The surface this nanobody covers on its target, a GNAT family acetyltransferase from Umboniibacter, takes in several strands, a helix and neighbouring loops, and is rich in charged and polar side chains. All structures and binding outcomes here are computed, and none comes from an experiment.

Target sequence: MSEAVTVYYLAIESADFVAVSSQPEGCEIKQSTQSVGALNAFFYRWVGADWGWTDKLELTSEQWQTHAEGCELWIIYDRGTPAGYFELATEKGVTDLQYFGLAPHAVGRGLGKFALEFAIAQGLLRSPKLTVNTCTWDHPAALPNYLARGFKPLYQEVEQRE

Starting nanobody: QVQLVETGGGLVQTGGSLRLSCKASGRTSSLRAMGWFRQAPGKERDFVAKISVRFGDTTYADSVKGRFTISRDNASNMVYLLMNNLKPEDTAVYYCAASVVSNFDSVDAEDFLYWGQGTQVTVSS

Structure prediction before any mutation:
């Protein structure tokens, strides 16, 4: 049985960016500088399990490696343990924040706001404009959190999902 | 789950034009690229053109540069291939394809997860 899901497409520029969070104690965010598709696949499955991230579950190891070579993988650590991740993909002067999220054990530990602000700052270092999308299946705080940091709506669409 | 449906194929004389259309439906927000491949009898699928869903950048096979134009309507999830100055060697089944992989440099068919059923284009002398 299909369900109508609204997808919001947003963008932010430096002049509108609002960063108010302090770095939580023990929180580190590091780029994985070598492209290892197995890492992207692991975080996708782990972080996305509760939010309906299913479109890449059937990718082969080779397809995941190709994906990893086209983006930056950033890992969020909480006192040395991986706690979430995000990916940045840049093409011709525009960067997309694709896949931002915390692992199940790390949700509700105060990491999300700082990690999001960090991700936006990194994206805006790559290009004047950073884009993101989020949908009604994602955490209900996701859209408000993006808007609170200065993201502006571009457009939306409705998808039918199983 | 993304479904792709092509239209616009047919028979045309050398030097003529056709426009192929592809409608994407389903979880289209996951897509990173859409494009076209073609397959002549007894040959492997060859890349024709692709467009970045998020950024609009285009890539063309050398054999079609200057003759074919790919475009996309973001609001309708439609991708078009305008084929001008058609030649007999353009005869093939044309497939719409879509990728969820964030590597726009790749033109390998293996990196495209979703495929339409194909539409025949025949260019007569």
């Amino acid at each position: 049985m299909s369900e109508a899901v609204t997808v919001y497409y947003l963008a932010i520029e430096s002049a509108d960016f609002v960063a108010v969070s302090s770095q939580p104690e023990g929180c580190e965010i590091k780029q994985s500088t070598q492209s290892v598709g197995a890492l992207n696949a692991f975080f996708y499955r782990w972080v996305g399990a509760d939010w309906g991230w299913t479109d890449k579950l059937e990718l082969t190891s080779e397809q995941w490696q190709t994906h990893a070579e086209g983006c930056e993988l950033w890992i969020i650590y909480d006192r040395g343990t991986p706690a979430g991740y995000f990916e940045l993909a840049t093409e011709k002067g525009v960067t997309d924040l694709q896949y931002f999220g915390l692992a199940p054990h790390a949700v509700g530990r105060g990491l999300g706001k700082f990690a999001l602000e960090f991700a936006i700052a990194q994206g805006l270092l790559r290009s004047p404009k950073l884009t993101v999308n989020t949908c009604t299946w994602d955490h209900p705080a996701a859209l408000p959190n993006y808007l609170a940091r200065g993201f502006k709506p571009l457009y939306q669409e409705v998808e039918q999902r199983e | 789950q993304v479904q792709l449906v092509e239209t616009g194929g047919g028979l045309v004389q050398t030097g003529g034009s056709l426009r192929l259309s592809c409608k994407a439906s389903g979880r289209t927000s996951s897509l990173r690229a859409m494009g076209w491949f073609r397959q002549a009898p007894g040959k492997e699928r060859d890349f024709v053109a692709k467009i970045s869903v998020r950024f609009g950048d285009t890539t063309y096979a050398d054999s079609v540069k200057g003759r074919f134009t790919i475009s996309r309507d973001n609001a309708s999830n439609m991708v078009y291939l305008l084929m001008n100055n058609l030649k007999p060697e353009d005869t093939a089944v044309y497939y719409c394809a879509a990728s969820v992989v964030s590597n726009f440099d790749s033109v390998d068919a293996e990196d495209f997860l979703y495929w339409g059923q194909g539409t025949q284009v025949t260019v007569s002398s």

Residues are numbered sequentially along each chain, not by an antibody scheme. At the start, CDR1 reaches the target's Thr54, Asp55, Glu159 and Arg161, CDR2 lies over its Glu91, Val94 and Asp96, and CDR3 follows the helix bearing Thr66 and His67. Each candidate makes substitutions in the parent, the best nanobody so far, and is compared with it.

Think of Asp57Ser as a predicted upgrade to binding. In CDR2, Asp57 puts a negative charge beside the target's Glu91. Serine hydrogen-bonds to that glutamate and still rests against target Lys92, so a likely repulsion becomes a favorable contact. This candidate becomes the parent.

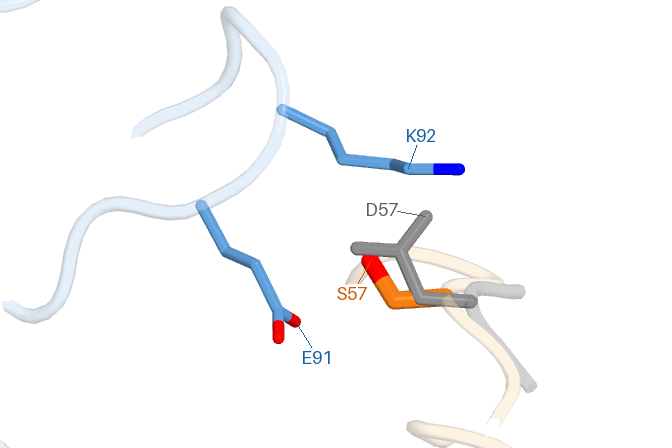
Asp57Ser beside target Glu91 and Lys92, with the old side chain in gray, the new one in orange and target residues in blue. These views use one predicted model apiece and draw its polar contacts as dashes; some don't hold up in repeat predictions, and the text doesn't count them.

The way I see it, Ser29Gly is a loss for predicted binding. This CDR1 serine sits against the target's Val7 and hydrogen-bonds to its Glu159 and Arg161. Glycine keeps only the backbone bond to Glu159, and a new contact between binder Arg54 and target Tyr9 apparently cannot compensate. The parent stays.

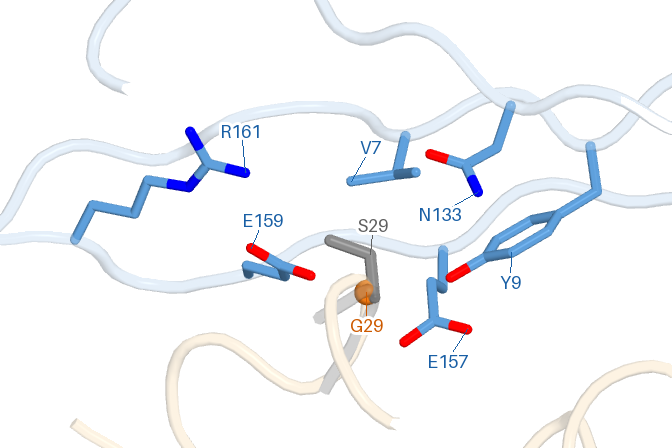
Ser29Gly near target Val7, Glu159 and Arg161.

Versus the parent, Arg32Ala + Phe55Leu + Phe104Asn is predicted to bind about equally well. Alanine in CDR1 gives up a hydrogen bond to target Gln98 but removes a positive charge near target Lys56, effects that may cancel. Leu55 covers the same target patch as phenylalanine, from Ala89 to Asp96, and Asn104 still lies against target Glu91, so neither ring seems essential. The set is not kept.

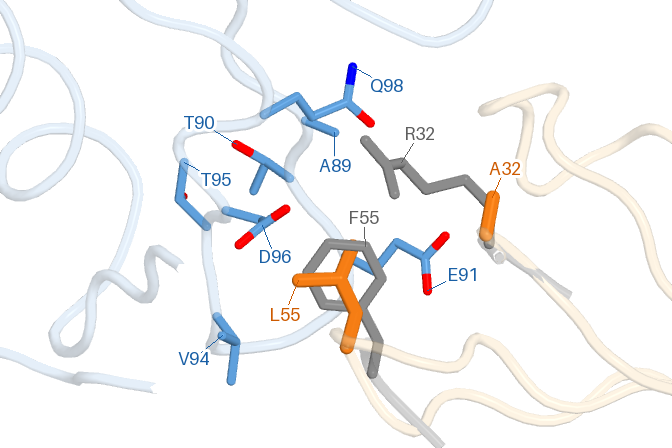
Phe55Leu and Arg32Ala near target Glu91, Val94, Asp96 and Gln98.

With Arg27Asn + Asn103Leu, predicted binding weakens sharply, and the nanobody cannot be placed reliably. In the parent, Arg27 of CDR1 hydrogen-bonds to the target's Thr54 and Gly52 backbone, and Asn103 of CDR3 to its Thr66 backbone. Asparagine may be too short for the first role and leucine has no polar group for the second, but the blame cannot be divided. Both are dropped.

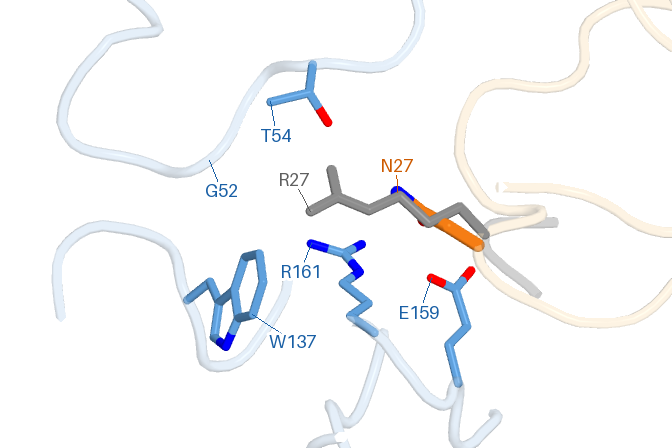
Arg27Asn laid onto the parent's pose, near target Gly52, Thr54 and Arg161.

Think of Ser102Asn as a downgrade to modelled binding. The CDR3 serine nestles against target His67, bonding to it through the backbone and also to target Gln98. Asparagine retains the Gln98 bond but trades His67 for Gly70, and binder Ser52 and Asn103 lose their hydrogen bonds. The larger side chain probably unseats the loop, and serine stays.

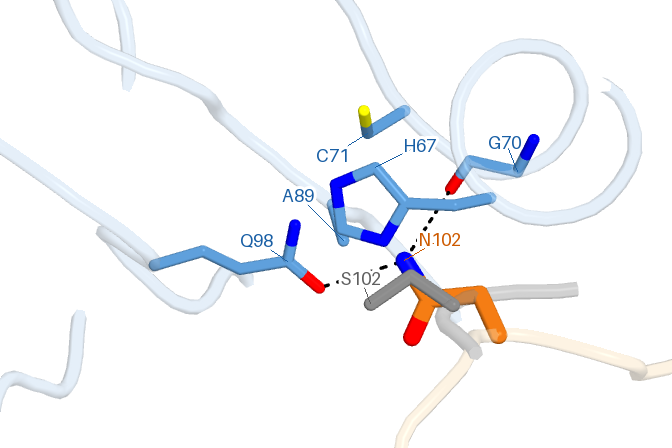
Ser102Asn among target His67, Gly70 and Gln98.

The way I see it, Ser29Asp + Arg32Asn + Ser102Arg is a heavy loss for predicted binding. No dependable pose emerges, so any explanation rests on the parent's contacts. Aspartate would bring a negative charge to target Glu159, Asn32 might fall short of target Gln98, and arginine would crowd the spot by target His67. None is carried forward.

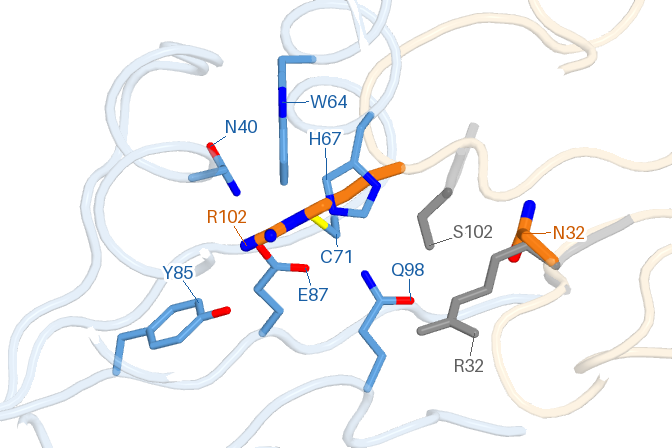
Ser102Arg and Arg32Asn laid onto the parent's pose, near target His67, Glu87 and Gln98.

Versus the parent, Ser30Trp is expected to bind worse. Serine in CDR1 simply touches target Asp55, whereas tryptophan also hydrogen-bonds to it and reaches target Trp53. Those gains do not explain the result, though binder Thr28 loses a hydrogen bond to target Glu157, hinting that the bulky ring shifts the loop. The parent is unchanged.

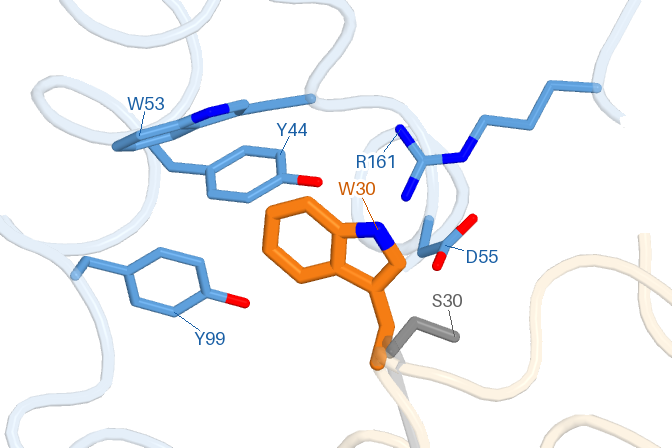
Ser30Trp near target Trp53 and Asp55.

With Arg27Asn + Ser29Asn, modelled binding falls steeply, leaving no trustworthy pose. The pair disturbs both CDR1's link to target Gly52 and Thr54 and its fit against Val7 and Glu159. Arg27Asn has now appeared in two such collapses, although never alone. The candidate is set aside.

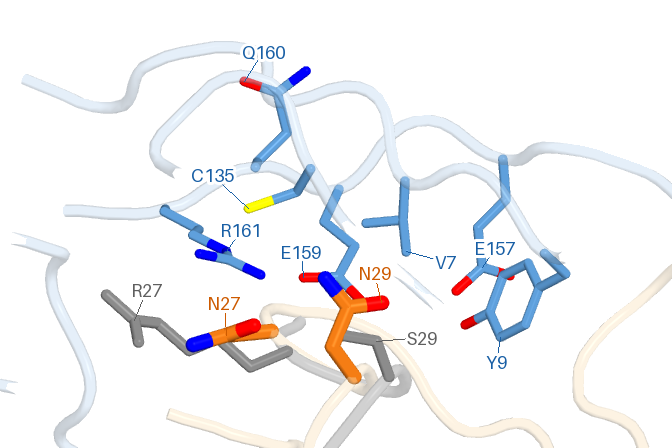
Arg27Asn and Ser29Asn laid onto the parent's pose, near target Val7, Glu159 and Arg161.

Think of Gly26Asn + Arg32Thr + Val100Lys as a downgrade to predicted binding. In CDR3, Lys100 forms a salt bridge with target Glu58 and keeps the backbone bond to Lys56, but gives up valine's packing on Lys56 and Leu59. In CDR1, Asn26 finds no lasting partner, Thr32 loses target Gln98, and binder Arg27 and Thr28 lose bonds to target Gly52 and Glu157. These losses seem to outweigh the new charge pair, and the parent stays.

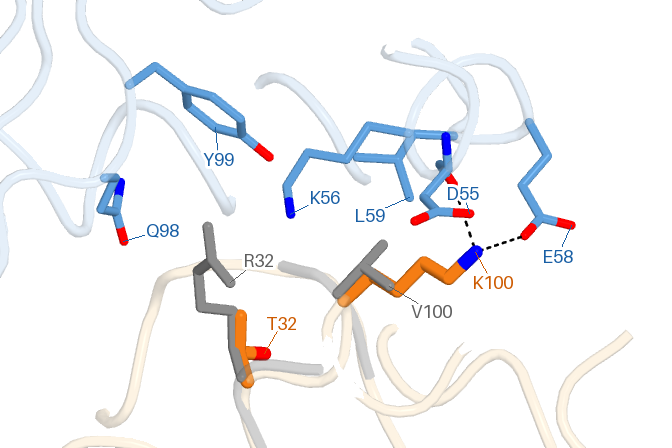
Val100Lys and Arg32Thr near target Lys56, Glu58, Leu59 and Gln98.

The way I see it, Val100Ile + Tyr114Arg is a non-event for predicted binding. Isoleucine preserves valine's contacts with target Lys56 and Leu59 and extends to Asp55. Arg114 replaces a CDR3 tyrosine that only grazes the target and forms a salt bridge with its Glu58, perhaps too exposed to water to be worth much. Neither is adopted.

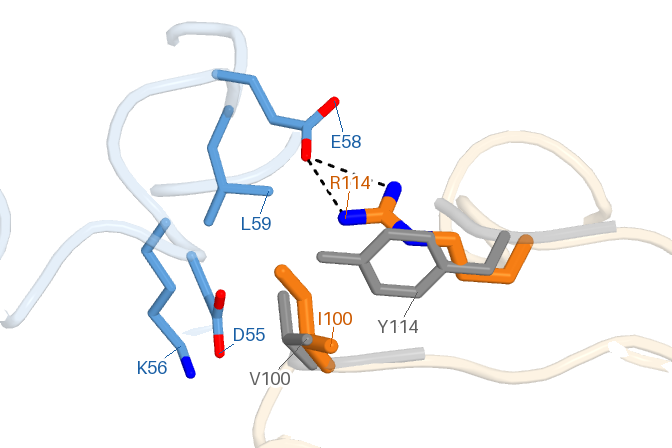
Val100Ile and Tyr114Arg near target Asp55, Lys56, Glu58 and Leu59.

Versus the parent, Phe55Pro + Asn103Leu is predicted to bind far worse. Proline retains only Glu91 and Val94 from phenylalanine's patch on the target. Leu103 loses asparagine's hold on target Thr66 and Gly70, and neighbouring binder Ser102 comes away from His67. CDR3 appears to loosen from the helix, though proline may also contribute by constraining CDR2. Both are discarded.

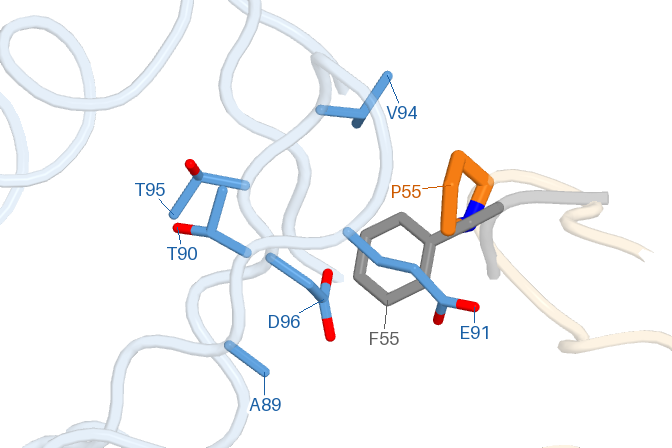
Phe55Pro over target Ala89, Glu91, Val94 and Asp96.

With Phe55Thr + Val101Leu, predicted binding improves. Threonine covers less of the target than phenylalanine but hydrogen-bonds to Glu91 and touches Lys92. In CDR3, leucine keeps valine's contacts with target Leu59, Thr66 and His67 and adds Gln63. Either the hydroxyl or the fuller packing along the helix could be responsible, and both pass into the new parent.

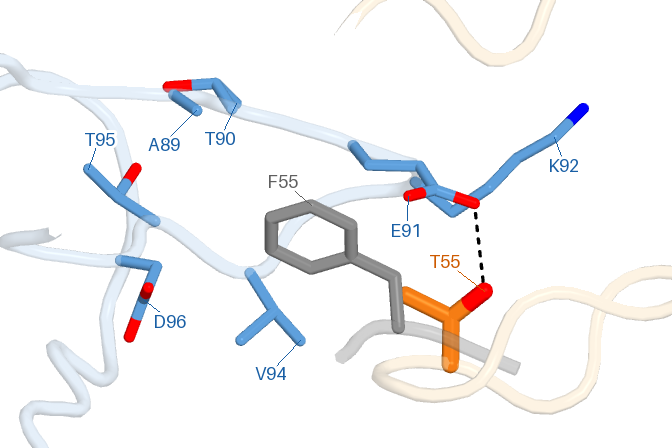
Phe55Thr near target Glu91, Lys92 and Val94.

Think of Arg27His + Ser30His + Ser52Arg as a step down in expected binding. His27 hydrogen-bonds to target Arg161 but loses Gly52 and Thr54, while His30 touches target Asp55 much as serine does. In CDR2, Arg52 turns a hydrogen bond with target Glu91 into a salt bridge, but binder Asn103 loses its bond to the Thr66 backbone. The lost anchors plausibly dominate, and the parent stands.

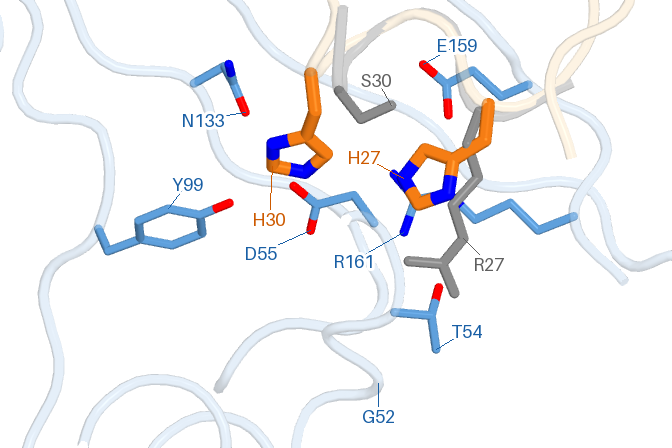
Arg27His and Ser30His near target Gly52, Thr54, Asp55 and Arg161.

The way I see it, Arg54Leu + Leu101Ile + Leu113Met is a gain for predicted binding. In CDR2, leucine abandons arginine's salt bridge to target Glu91 and its bond to the Ala89 backbone, lying instead against Val94 and Asp96. Ile101 keeps target Gln63, Thr66 and His67 but leaves Leu59, which Met113 only brushes. Covering Val94 with a nonpolar side chain may help, but the contacts do not clearly explain the gain. All three enter the parent.

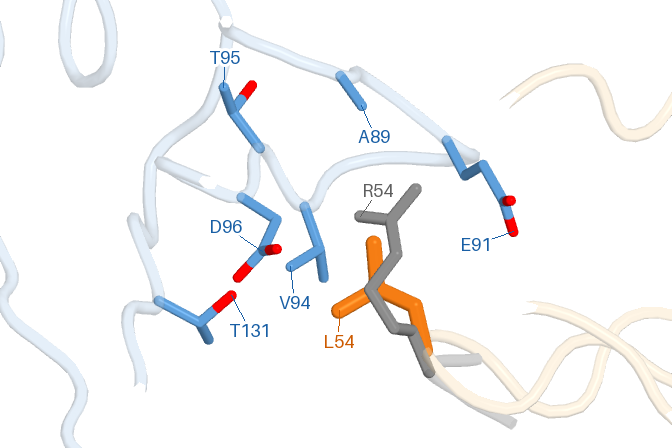
Arg54Leu near target Ala89, Glu91, Val94 and Asp96.

Versus the parent, Asp108Asn is predicted to bind about as well. Neither side chain at this CDR3 position makes a lasting contact with the target, which probably explains why removing the charge matters little, even though binder Asp111 gains a hydrogen bond to target Thr66. It is not retained.

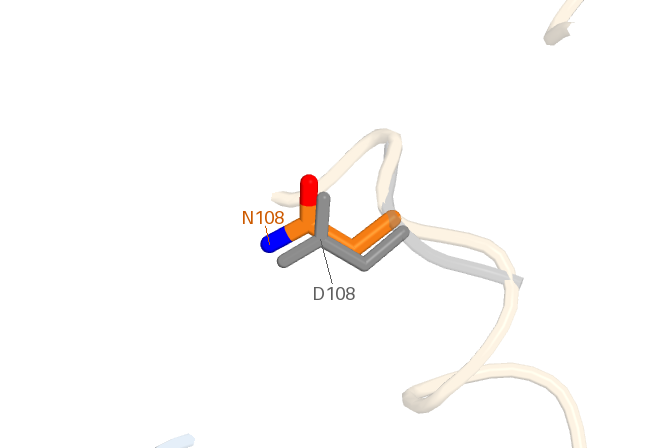
Asp108Asn, with no target residue close enough to be drawn.

The best design overall is Arg54Leu + Phe55Thr + Asp57Ser + Val101Ile + Leu113Met, which has a confidently modelled interface and is predicted to bind far better than the start.

Final nanobody: QVQLVETGGGLVQTGGSLRLSCKASGRTSSLRAMGWFRQAPGKERDFVAKISVLTGSTTYADSVKGRFTISRDNASNMVYLLMNNLKPEDTAVYYCAASVISNFDSVDAEDFMYWGQGTQVTVSS

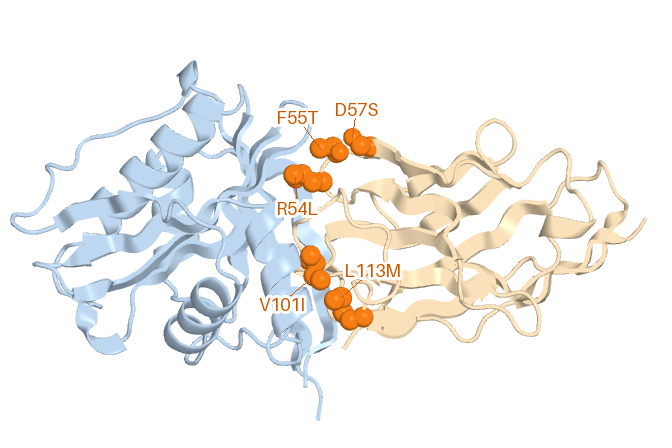
The final complex, with the target pale blue, the binder pale orange and side chains that differ from the start as orange spheres.

The predictions favor small hydroxyl side chains around the target's Glu91, supplied by binder Ser52, Thr55 and Ser57, with Leu54 covering target Val94. Only Ser57 earns its credit in isolation. Along the target helix, they favor a branched nonpolar residue at binder position 101, a small serine at 102 and an asparagine at 103 that bonds to the Thr66 backbone. In CDR1, they favor Ser29 against target Val7 and Glu159, a small residue at 30, and the reach of Arg27 to target Gly52 and Thr54, although the case for Arg27 and Asn103 rests on combined substitutions. They argue against an acid beside target Glu91, extra bulk at binder positions 30 and 102, and giving up these hydrogen bonds, while candidates adding salt bridges to target Glu58 or Glu91 show no net predicted benefit.